Mutating an antibody Fv against a dissimilatory sulphite reductase D domain

The target is the dissimilatory sulphite reductase D domain-containing protein from Nitrospirota.

Target sequence: MEKEEVKKKIYELVEKSTGKKKLKSSDIQKTVSADAGISRDEVKDALRDLVDEGKLIYTYFGGSFVEIPPQQ

Starting Fv, numbered sequentially along each chain: VH: EVQLQQSGAELVKPGASVKLSCTASGFTFTSYESHWVKQRPEQGLEWIGRIDLDDGDTRYDPKFQGKATITADTSSNSAYLQVSSLTSEDTAVYYCARRTYYQPGMGYWGQGTSVTVSS VL: DIQMTQTTSSLSASLGDRVTISCRASQDVDEDVNWYQQKPDGTVKLLIYYADELFSGVPSRFSGSGSGTDYSLTISNLEQEDVATYFCQQSYSGPVTFGGGTKLEIK

All structures here are computed models, and the binding outcomes drawn from them are predictions, not measurements.

Step 1. Q: What does heavy-chain R99Y in CDR-H3 do together with light-chain D52P in CDR-L2? A: The pair underperforms the starting design in silico. Each mutation removes a charge, but neither design has a reliable placement on the target, so contacts cannot explain the result.

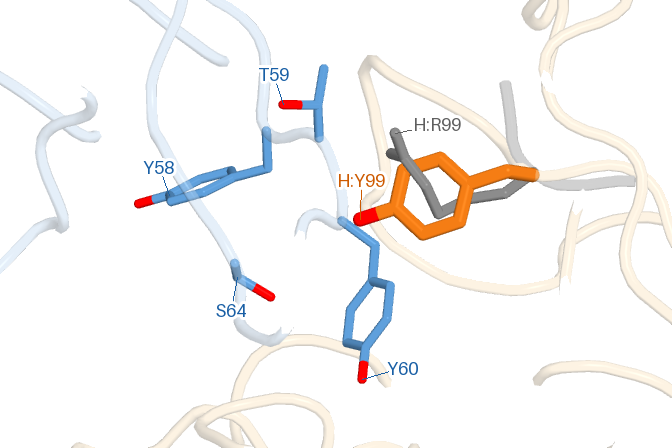
Heavy-chain R99Y near target Tyr58, Thr59, Tyr60 and Ser64, with the old side chain overlaid in gray, the new one in orange and target residues in blue. These views use one predicted model apiece and draw its polar contacts as dashes; the text follows the consensus of the predictions, so the two can differ.

Step 2. Q: How does heavy-chain R50M in CDR-H2 fare with light-chain Y50W in CDR-L2? A: The variant is predicted to bind more weakly. It gives up a positive charge and enlarges an aromatic side chain, and its position on the target remains uncertain.

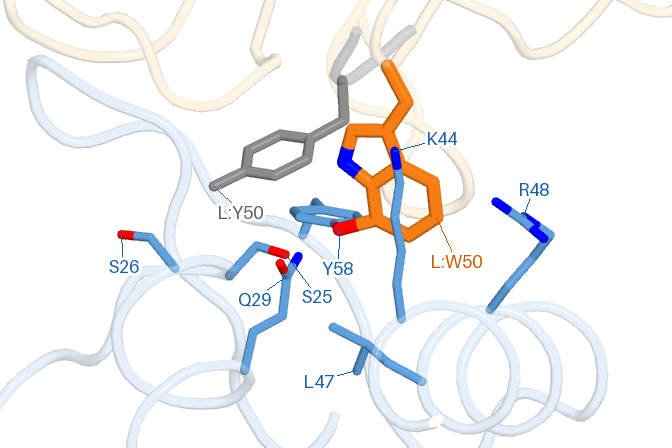
Light-chain Y50W with nearby target residues, including Ser25, Lys44, Arg48 and Tyr58.

Step 3. Q: What about light-chain D32S alone, in CDR-L1? A: It is predicted to destabilize the complex. A small hydroxyl replaces a carboxylate, but the model is too uncertain to show what either touches.

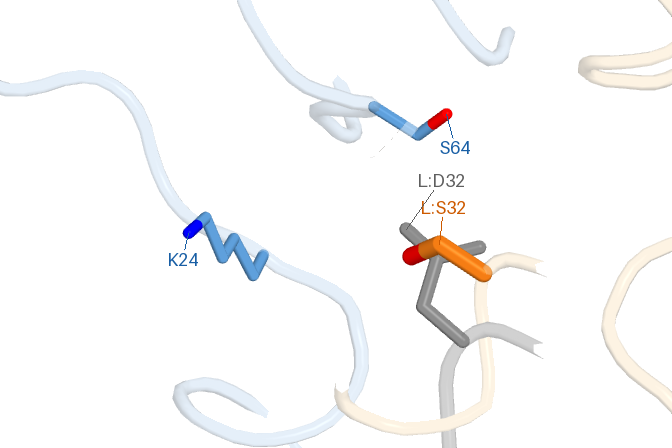
Light-chain D32S beside target Lys24 and Ser64.

Step 4. Q: What follows from heavy-chain Y101D/Y102F in CDR-H3? A: The modelled interface deteriorates. One tyrosine becomes an acid and the other loses its hydroxyl, with no dependable contacts to say which matters.

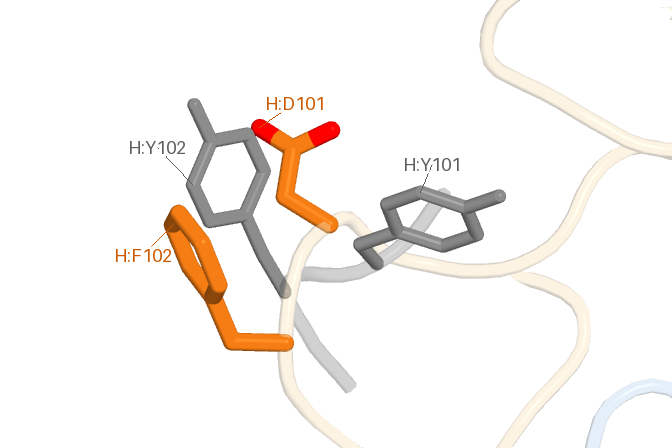
Heavy-chain Y101D/Y102F with the old binder overlaid and no target residue close enough to draw.

Step 5. Q: How does the design respond to light-chain D30Y/Y49Q, in CDR-L1 and the framework respectively? A: Predicted binding weakens. An aromatic ring is added at one site and removed at the other, and the binding geometry is still unresolved.

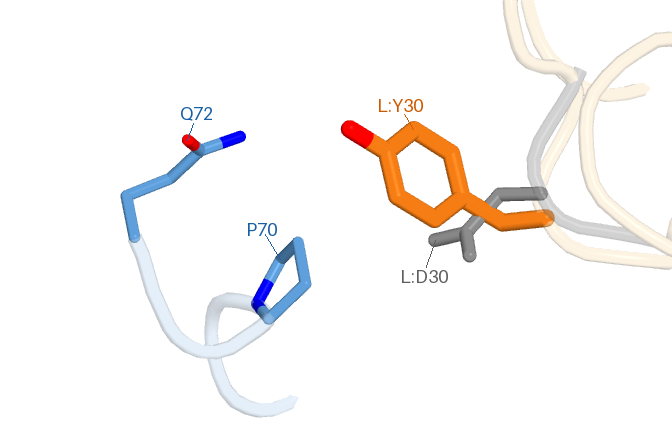
Light-chain D30Y near target Pro70 and Gln72, with the old binder overlaid.

Step 6. Q: What happens with heavy-chain R99G/Y101N, which shrinks two CDR-H3 side chains? A: This pair underperforms in silico, again without a trustworthy structure to explain why. The starting design remains the incumbent.

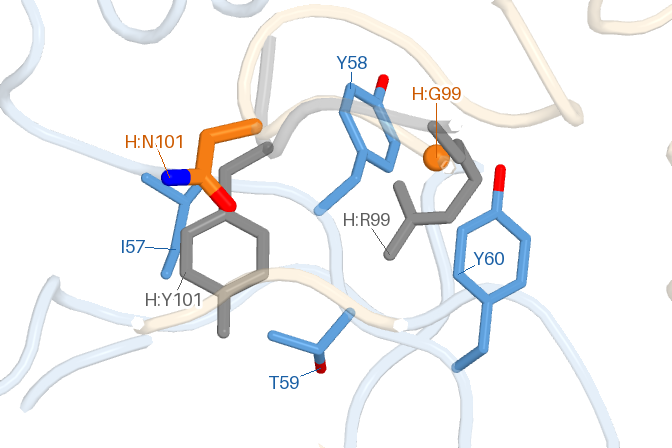
Heavy-chain R99G/Y101N alongside target Ile57, Tyr58, Thr59 and Tyr60.

Step 7. Q: What does heavy-chain P104L do in CDR-H3? A: The modelled interface improves, and this variant becomes the incumbent. The proline design had no reliable placement, whereas this one does, with Leu104 resting against Tyr58 on a target strand. Leucine may supply a better hydrophobic surface for that ring, or losing proline's backbone constraint may let the loop settle.

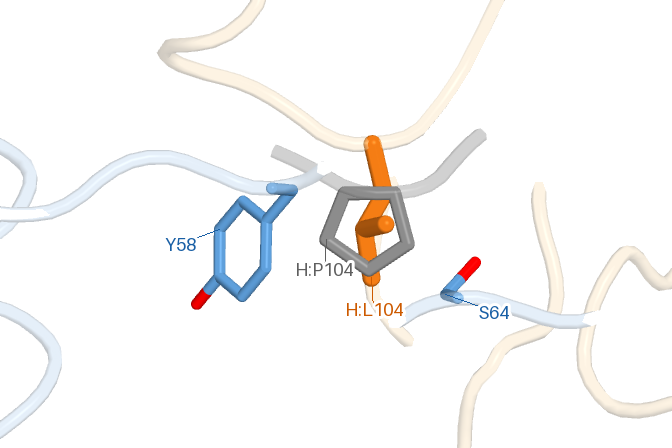
Heavy-chain P104L beside target Tyr58 and Ser64.

Step 8. Q: How does light-chain S93G in CDR-L3 compare with the incumbent? A: It is predicted to bind more weakly. Ser93 only grazes target Gly62 and Gly63, yet with glycine the whole placement becomes uncertain. Such faint contacts explain little, though added loop flexibility is a possible cause.

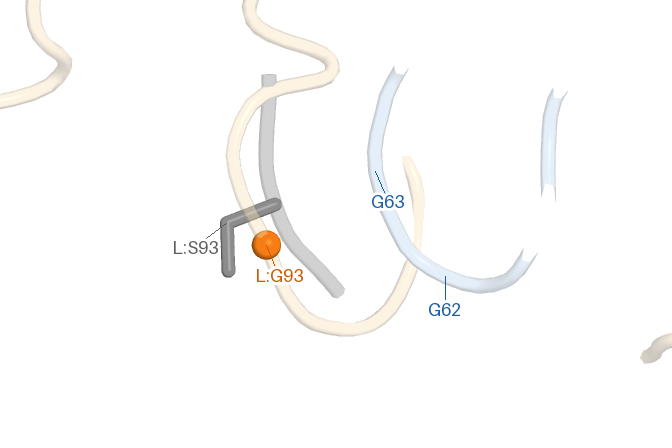
Light-chain S93G next to target Gly62 and Gly63.

Step 9. Q: What comes of heavy-chain Y102W in CDR-H3 with light-chain P95I in CDR-L3? A: The modelled interface deteriorates sharply. In the incumbent, heavy-chain Tyr102 lies against target Val51, Gly54 and Ile57, while light-chain Pro95 brushes target Tyr60. The variant cannot be placed reliably. Tryptophan may fit that patch poorly, or CDR-L3 may need proline for its shape.

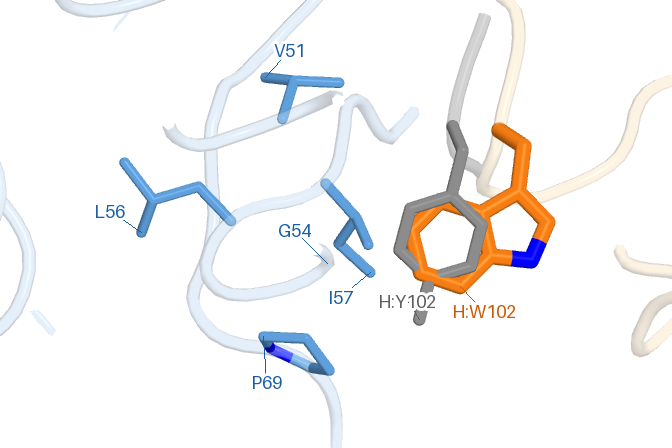
Heavy-chain Y102W among target Val51, Gly54, Leu56, Ile57 and Pro69.

Step 10. Q: And heavy-chain Y32H in CDR-H1 with light-chain P95F? A: This variant underperforms by a wide margin in silico and has no settled binding geometry. Heavy-chain Tyr32 had no consistent target contact, and light-chain Pro95 only a marginal one. Both replacements of Pro95 accompany large losses, suggesting a structural role, although neither is tested alone.

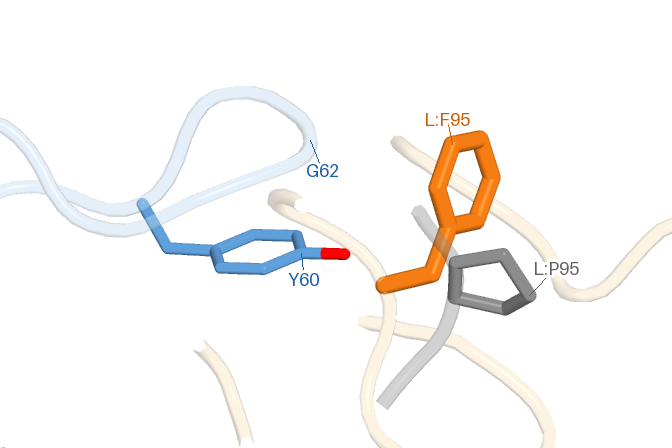
Light-chain P95F overlaid on the earlier design's pose, near target Tyr60 and Gly62.

Step 11. Q: What is the effect of light-chain E31D/S93D, in CDR-L1 and CDR-L3? A: The pair is predicted to stabilize the complex and is carried forward. Light-chain Glu31 formed a salt bridge with target Lys44, and the shorter Asp31 pairs with both Lys44 and Arg48. Asp93 exchanges serine's faint glycine contacts for a salt bridge to target Lys24. Elsewhere in the light chain, Asp30 gains hydrogen bonds to target Ser25 and Gln29, and Tyr92 to target Ser26, while Tyr50 loses contact with target Ser25 and Lys44. Better matching of acids to this basic surface is a likely reason, but the credit cannot be divided between the mutations.

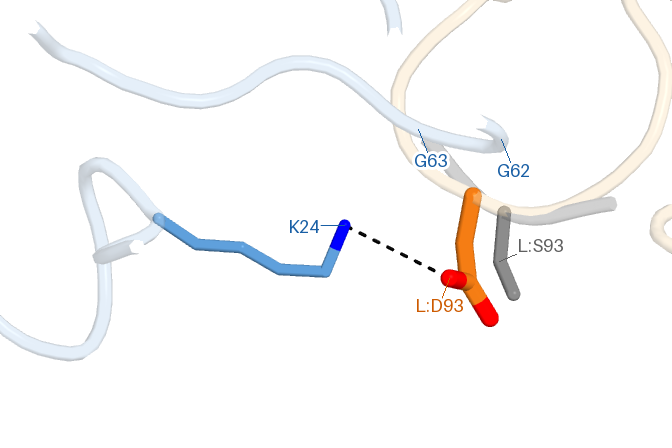
Light-chain S93D with target Lys24, Gly62 and Gly63.

Step 12. Q: How does heavy-chain Y102R fare with light-chain Y50D? A: Weaker binding is predicted. Heavy-chain Arg102 keeps tyrosine's contact with target Gly54 but loses Ile57. Light-chain Asp50 retains a backbone hydrogen bond to target Arg48 and adds a salt bridge, but gives up packing there and a hydrogen bond to target Tyr58. Light-chain Asp30 also trades its bonds to target Ser25 and Gln29 for a salt bridge with Arg40. The new charge pairs apparently do not repay what is lost.

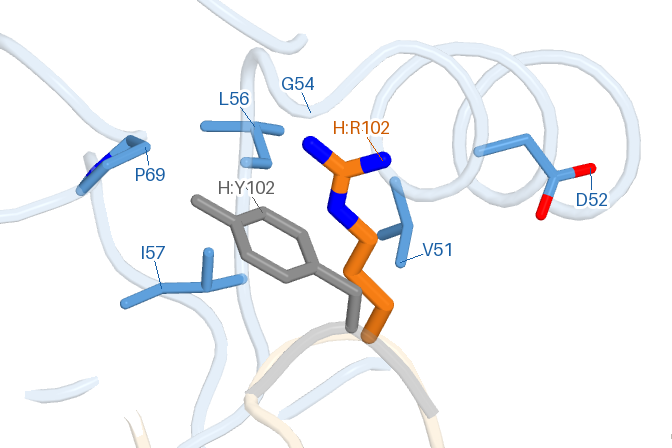
Heavy-chain Y102R with surrounding target residues, including Val51, Asp52, Gly54 and Ile57.

Step 13. Q: What does light-chain Y50D/S91E do, in CDR-L2 and CDR-L3? A: It is predicted to destabilize the complex severely, and the placement becomes unreliable. Besides removing the Tyr50 ring from target Arg48, it alters Ser91, which hydrogen-bonds to target Ser64 through both backbone and side chain. Glutamate may be too long for so close an approach, though its effect is not isolated.

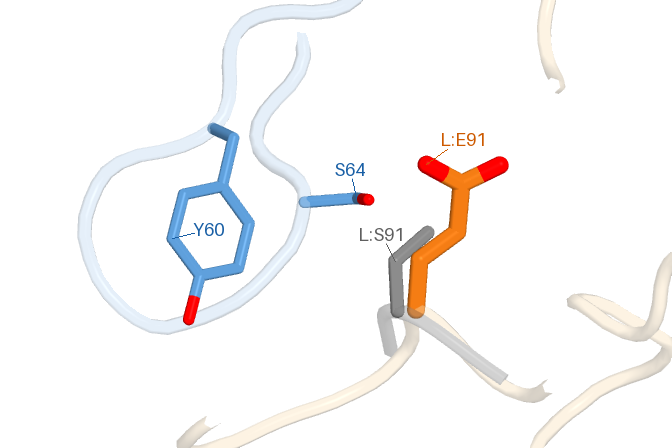
Light-chain S91E overlaid on the earlier design's pose, near target Tyr60 and Ser64.

Step 14. Q: What results from heavy-chain L104V with light-chain D32W? A: The variant outperforms the incumbent in silico and replaces it. Heavy-chain Val104 sits against target Tyr58, as leucine did. Light-chain Asp32 hydrogen-bonded to target Ser64, whereas Trp32 bonds to Ser25 and spreads across Ser25, Tyr58 and Ser64. Heavy-chain Tyr102 regains target Val51, while heavy-chain Asp54 leaves target Pro70 and light-chain Ser91 loses part of its bonding to target Ser64. The indole's broad surface plausibly outweighs those losses, but valine may contribute too.

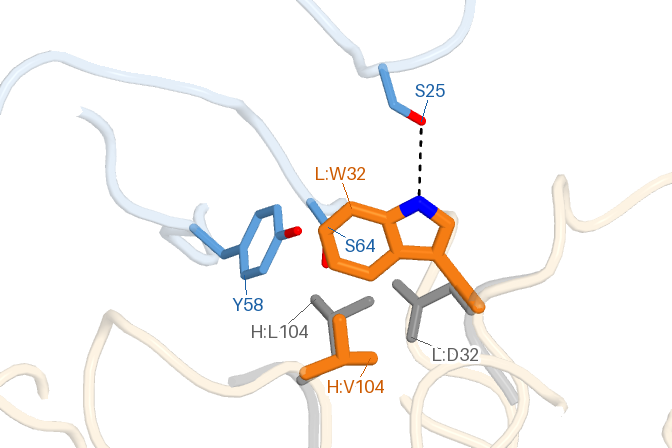
Light-chain D32W and heavy-chain L104V with target Ser25, Tyr58 and Ser64.

Step 15. Q: What happens when heavy-chain Y32K accompanies light-chain Y50D? A: The design is predicted to bind far more weakly and can no longer be placed with confidence. Heavy-chain Tyr32 had no stable target contact, while light-chain Tyr50 lay against target Arg48 and made a backbone hydrogen bond to it. Every variant containing Y50D falls behind, which suggests the ring matters, although a second mutation is always present.

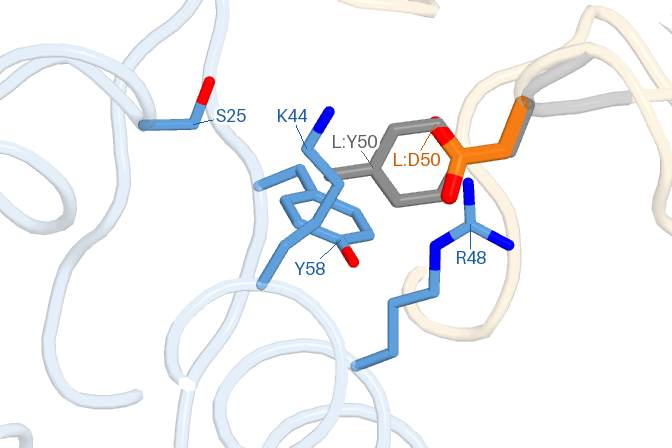
Light-chain Y50D overlaid on the earlier design's pose, near target Ser25, Lys44, Arg48 and Tyr58.

The best design comes from step 14 and carries heavy-chain P104V and light-chain E31D/D32W/S93D. It far outperforms the start in silico, and its interface is modelled with moderate confidence.

Final sequence: VH: EVQLQQSGAELVKPGASVKLSCTASGFTFTSYESHWVKQRPEQGLEWIGRIDLDDGDTRYDPKFQGKATITADTSSNSAYLQVSSLTSEDTAVYYCARRTYYQVGMGYWGQGTSVTVSS VL: DIQMTQTTSSLSASLGDRVTISCRASQDVDDWVNWYQQKPDGTVKLLIYYADELFSGVPSRFSGSGSGTDYSLTISNLEQEDVATYFCQQSYDGPVTFGGGTKLEIK

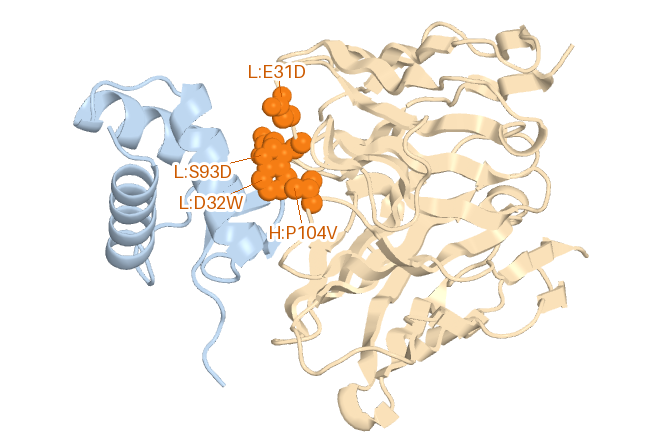
The whole final complex, with the target in pale blue, the binder in pale orange and side chains that differ from the start as orange spheres.

The predictions favor a binder that covers the target's hydrophobic and aromatic residues. Target Tyr58 takes an aliphatic side chain at heavy-chain 104 and tryptophan at light-chain 32, while heavy-chain Tyr101 and Tyr102 cover the area around target Ile57. Heavy-chain Trp47, Arg50 and Arg59 and light-chain Val96 surround target Tyr60, and heavy-chain Arg99 bonds to the backbone of target Tyr58. These last roles rest mainly on the final model.

They also favor acids facing the target's basic residues: light-chain Asp30 and Asp31 at Lys44, light-chain Asp31, Asp52 and Glu53 at Arg48, and light-chain Asp93 at Lys24. Acids are not favored everywhere, since light-chain 50 fares best as tyrosine and light-chain 91 as serine. The predictions argue against proline at heavy-chain 104, glycine at light-chain 93 and serine at light-chain 32 and, on paired mutations only, against replacing light-chain Pro95 or heavy-chain Tyr101 and Tyr102.